The target is catechol 2,3-dioxygenase from Geodermatophilus, possibly a single domain of it.

Target sequence: MDVAVVSVPVSDQEAAVRFWTGTAGLQVLADAEFAPGVRWVQVGVLGAATSLSLVTWFERMPPGSLQGVVFEVDDVDAAYARLSAAGLRFEGPLTTEAWGRQAVFRDPDGNGFVLSGRAPR

Starting antibody Fv, numbered sequentially along each chain: VH: EVQLVESGGGLVQPGRSLRLSCAASGFTLSYFQMHWVRQAPGKGLEWVSGILDSRGKTDYADSVKGRFTISRDNAKNSLYLQMNSLRAEDTALYYCAKVRVDFYTRSVAMKYWGQGTLVTVSS VL: DIQMTQSPSSLSASVGDRVTITCRASQSIGKYLNWFQHKPGKAPKLLIYGASNLESGVPSRFSGSGSGTDFTLTISSLQPEDFATYYCQQTATSGSWTFGQGTKLEIK

All structures and outcomes here reflect how a prediction model sees the interface, and none is a laboratory measurement.

## Heavy Q33K

Problem: Heavy Q33, in CDR-H1, only grazes target P36, G37 and V38. What does Q33K do?

Solution: The variant is predicted to bind more tightly and becomes the incumbent. The lysine hydrogen-bonds to the backbone of target G37. Its long, flexible side chain probably turns a loose approach into a defined contact.

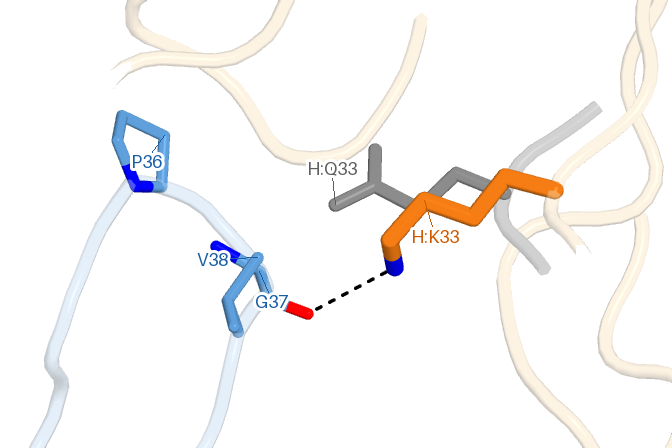
Heavy Q33K beside target P36, G37 and V38, with the old side chain gray, the new one orange and target residues blue. The close-ups each come from a single predicted structure, whose polar contacts are dashed; a bond that most other predictions lack is treated as absent in the text.

## Heavy V99Q

Problem: Heavy V99, in CDR-H3, brushes target E59. How does the polar mutation V99Q fare?

Solution: Predicted binding is about the same, so valine stays. Glutamine could donate a hydrogen bond to glutamate, but it finds no steady partner on the target.

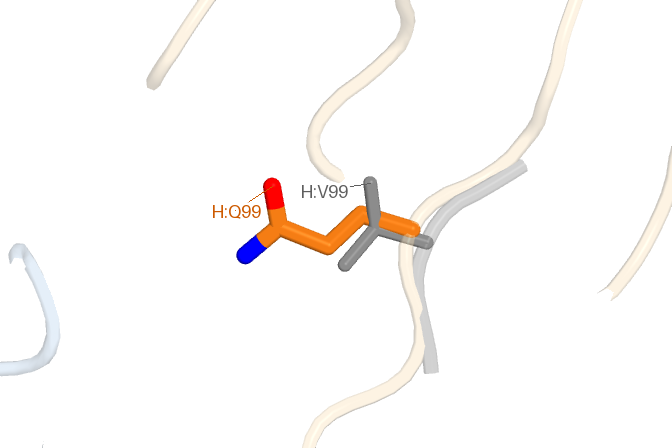
Heavy V99Q, with no target residue near enough to draw.

## Light S96G

Problem: Light S96, in CDR-L3, has no lasting contact with the target. What follows from removing its side chain with S96G?

Solution: The variant is level with the incumbent by the score and is set aside. Glycine makes no steady contact either, and any added loop flexibility seems to matter little.

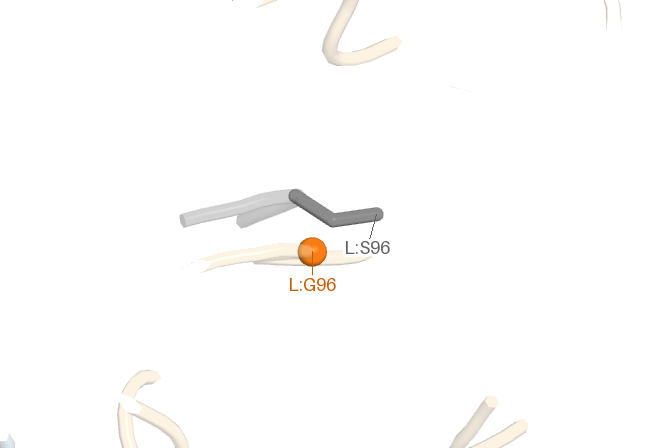
Light S96G, with no target residue in drawing range.

## Heavy Y31T

Problem: Heavy Y31, in CDR-H1, rests against target S11 and P63. What happens when Y31T replaces the ring with a small polar group?

Solution: Predicted binding hardly moves, and tyrosine is retained. Threonine keeps both contacts, adds packing against target T56 and hydrogen-bonds to its backbone. Heavy F32, K98 and V101 gain packing, while heavy F103 loses touch with target W57. These shifts may offset one another, and the tyrosine ring appears dispensable.

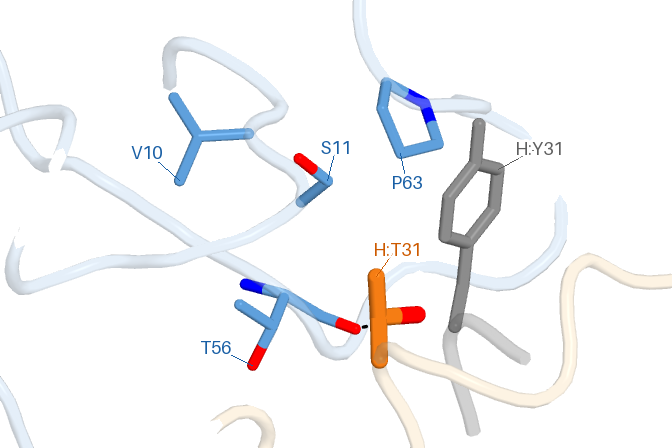
Heavy Y31T with target V10, S11, T56 and P63.

## Heavy R106Y

Problem: Heavy R106, in CDR-H3, lies against target F34. How does an aromatic partner, R106Y, compare?

Solution: The variant is predicted to bind far worse and is dropped. The model cannot place it with confidence, so there are no reliable contacts to interpret. Arginine may offer F34 a cation–π interaction that a neutral ring cannot, or it may help shape the loop.

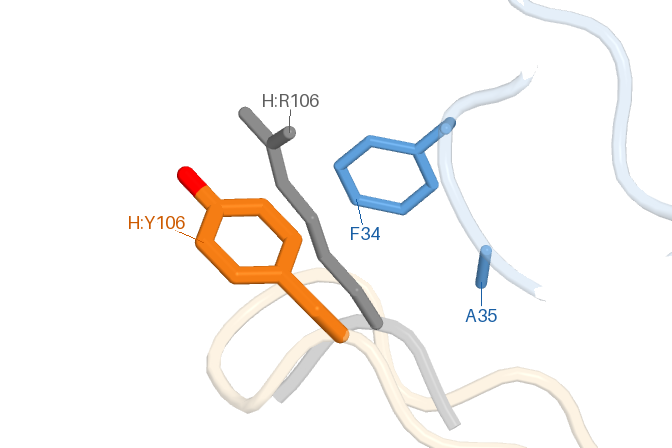
Heavy R106Y near target F34 and A35.

## Light A92S

Problem: Light A92, in CDR-L3, is just within reach of target P36. What is the effect of adding a hydroxyl with A92S?

Solution: Binding is predicted to be essentially unchanged, and alanine remains. Serine makes the same glancing contact, as might be expected when a proline side chain offers no hydrogen-bonding partner.

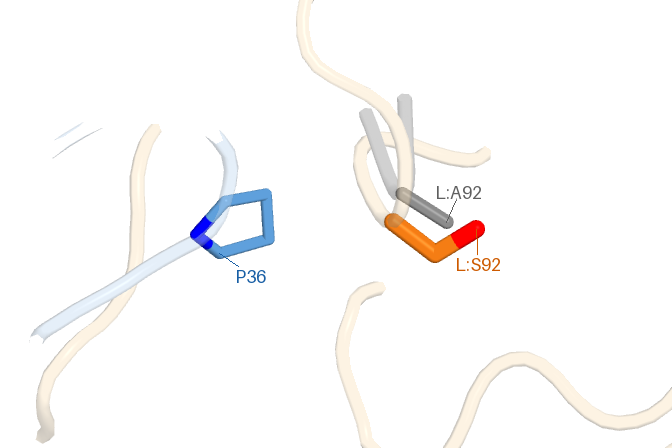
Light A92S next to target P36.

## Light Y32W

Problem: Light Y32, in CDR-L1, packs against target P36. How does the larger ring of Y32W perform?

Solution: The two designs are comparable by the score, so the incumbent stands. Tryptophan also rests on P36. Aromatic faces pair well with proline, and tyrosine probably covers the useful surface already.

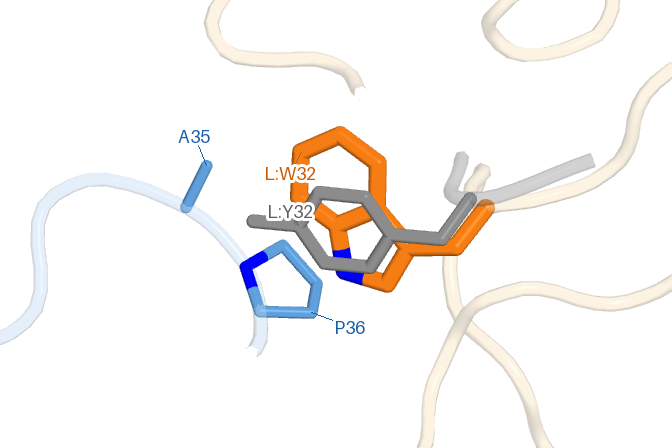
Light Y32W with target A35 and P36.

## Heavy R106S

Problem: Heavy R106 contacts the ring of target F34. What happens with the short, neutral side chain of R106S?

Solution: This mutation is predicted to weaken binding greatly, and it is rejected. As with tyrosine, no dependable arrangement of the complex emerges. Both a large and a small replacement fare badly, which suggests that arginine's charge or shape matters more than bulk alone.

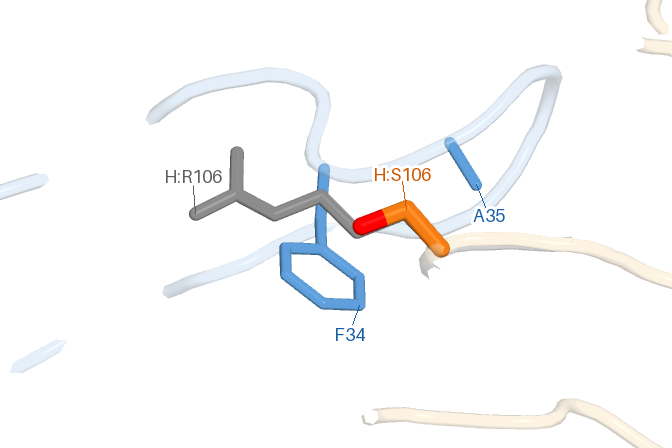
Heavy R106S near target F34 and A35.

## Heavy F103H

Problem: Heavy F103, in CDR-H3, sits among the aromatic target residues F34, W40, W57 and F58. What does the smaller, more polar ring of F103H do here?

Solution: F103H is predicted to strengthen binding and joins heavy K33 in the incumbent. Histidine keeps all of those packing contacts and adds a hydrogen bond to target W57. The likely advantage is a ring that still fits the aromatic cluster while carrying nitrogens that can hydrogen-bond.

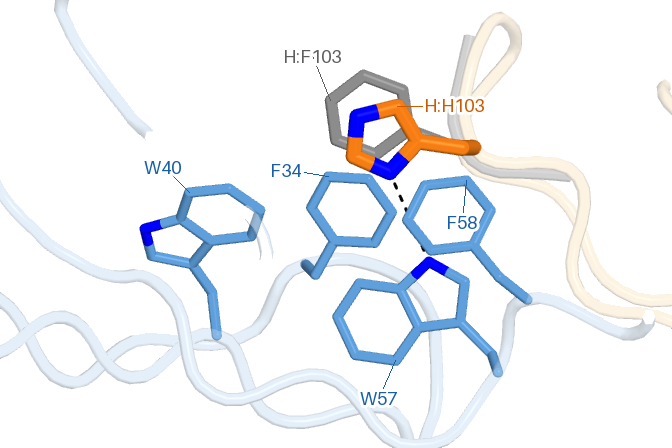
Heavy F103H among target F34, W40, W57 and F58.

## Heavy F32L

Problem: Heavy F32, in CDR-H1, leans on target E59. Does the aliphatic mutation F32L change anything?

Solution: There is little difference in predicted binding, and phenylalanine is kept. Leucine gives up E59 and only skims target T56. Packing also lapses between heavy R55 and target D12, and between heavy H103 and target W57. The contacts do not explain why these losses cost so little.

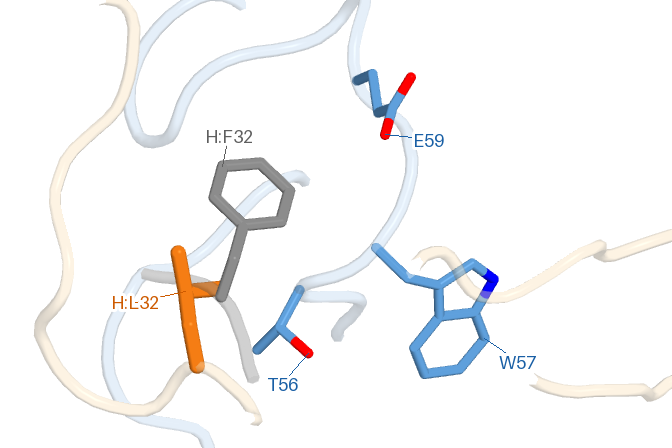
Heavy F32L with target T56, W57 and E59.

## Heavy R55N

Problem: Heavy R55, in CDR-H2, packs against target D12 and E14 and forms a salt bridge with D12, but it also lies near the positive target R18. How does R55N balance out?

Solution: The variant is predicted to bind about as well as the incumbent, which is unchanged. Asparagine has no persistent target contact. Losing the attraction to D12 may be offset by relieving the repulsion from R18.

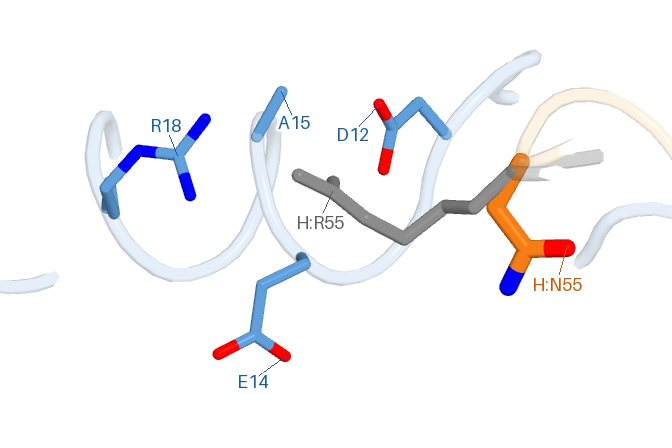
Heavy R55N with target D12, E14, A15 and R18.

## Heavy S107R

Problem: Heavy S107, in CDR-H3, lightly touches target A35. What comes of the longer, charged side chain in S107R?

Solution: The mutation is predicted to impair binding, so serine stays. The arginine holds no steady target contact, although heavy K98 gains packing on target E59 and heavy V101 on target F34. These changes do not account for the decline. Extra bulk or positive charge beside heavy R106 might unsettle the loop.

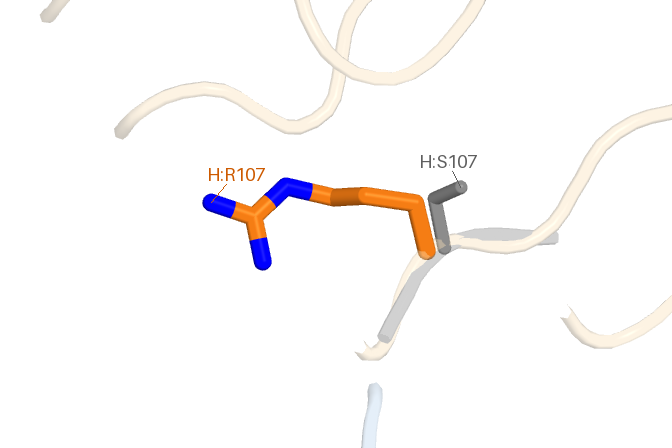
Heavy S107R, with no target residue close enough to show.

## Light Y32E

Problem: Light Y32 lays its ring against target P36. What does the acidic mutation Y32E do?

Solution: The variant is predicted to bind more weakly and is discarded. Glutamate leaves P36 and only grazes target F34. Heavy K33 and S54 lose their hydrogen bonds to the backbone of target G37 and S11, respectively, and heavy R55 stops packing on target D12. Heavy K98, V101 and R106 gain some packing. Since tryptophan is tolerated here, an aromatic face on P36 probably helps hold the antibody in position.

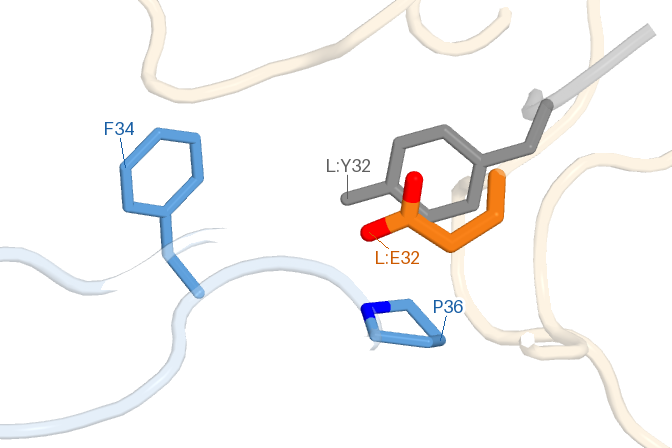
Light Y32E with target F34 and P36.

## Heavy R106S with H103 present

Problem: Heavy R106 still packs on target F34, but the incumbent now carries histidine at heavy 103. How does R106S fare in this setting?

Solution: Again the variant is predicted to bind much worse, and arginine remains. This time the contacts can be read. Serine still packs on F34 and heavy K98 gains packing on target E59, but heavy Y112 loses both its hydrogen bond and its packing with E59. Touching F34 is apparently not enough, and arginine may also support the arrangement of CDR-H3.

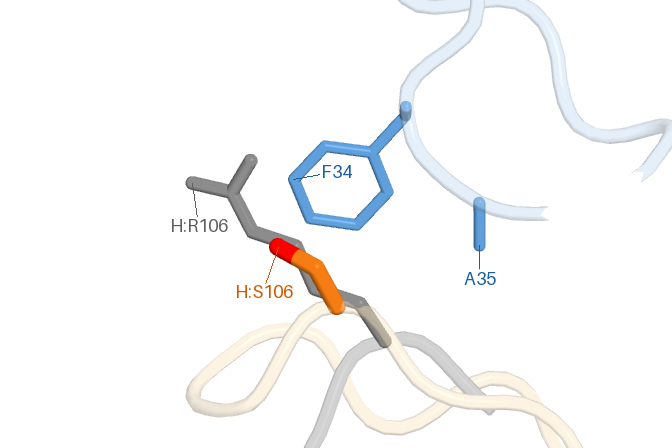
Heavy R106S in the H103 background, with target F34 and A35.

## Heavy S54F

Problem: Heavy S54, in CDR-H2, hydrogen-bonds to the backbone of target S11. What results when S54F exchanges its hydroxyl for a ring?

Solution: Binding is predicted to improve, and the variant becomes the incumbent. Phenylalanine gives up the hydrogen bond and packs against target S11 and D12. Covering this stretch of loop is probably worth more than a hydrogen bond that water can replace.

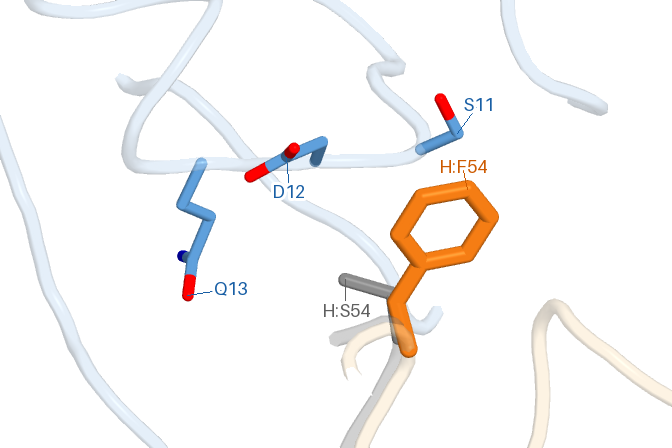
Heavy S54F beside target S11, D12 and Q13.

## What the predictions favor

The best design carries heavy Q33K/S54F/F103H. It is predicted to bind far better than the starting antibody, with moderate confidence in the modelled interface.

Final sequence: VH: EVQLVESGGGLVQPGRSLRLSCAASGFTLSYFKMHWVRQAPGKGLEWVSGILDFRGKTDYADSVKGRFTISRDNAKNSLYLQMNSLRAEDTALYYCAKVRVDHYTRSVAMKYWGQGTLVTVSS VL: DIQMTQSPSSLSASVGDRVTITCRASQSIGKYLNWFQHKPGKAPKLLIYGASNLESGVPSRFSGSGSGTDFTLTISSLQPEDFATYYCQQTATSGSWTFGQGTKLEIK

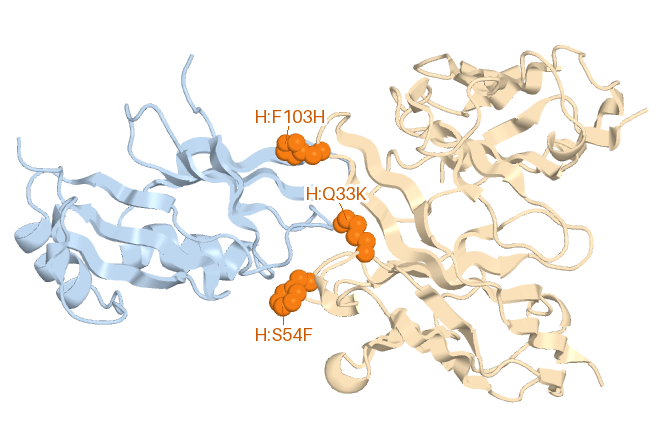
The whole final complex, with the target pale blue, the binder pale orange and side chains that differ from the start as orange spheres.

The predictions favor a CDR-H3 that engages the target's aromatic cluster of F34, W40, W57 and F58. Heavy 103 does best with a ring that can both pack and hydrogen-bond, and heavy 106 with arginine against F34. In the same loop, heavy V101 packs on target V38 and W57, while heavy K98 and Y112 meet target E59 with a salt bridge and a hydrogen bond, though these three positions are untested.

Around that core, the model prefers lysine at heavy 33 to reach the backbone of target G37, phenylalanine at heavy 54 over target S11 and D12, and an aromatic residue at light 32 on target P36. Heavy 31, 32, 55 and 99 and light 92 and 96 each tolerate the mutation tried, without a predicted gain. The changes to avoid are tyrosine or serine at heavy 106, arginine at heavy 107 and glutamate at light 32.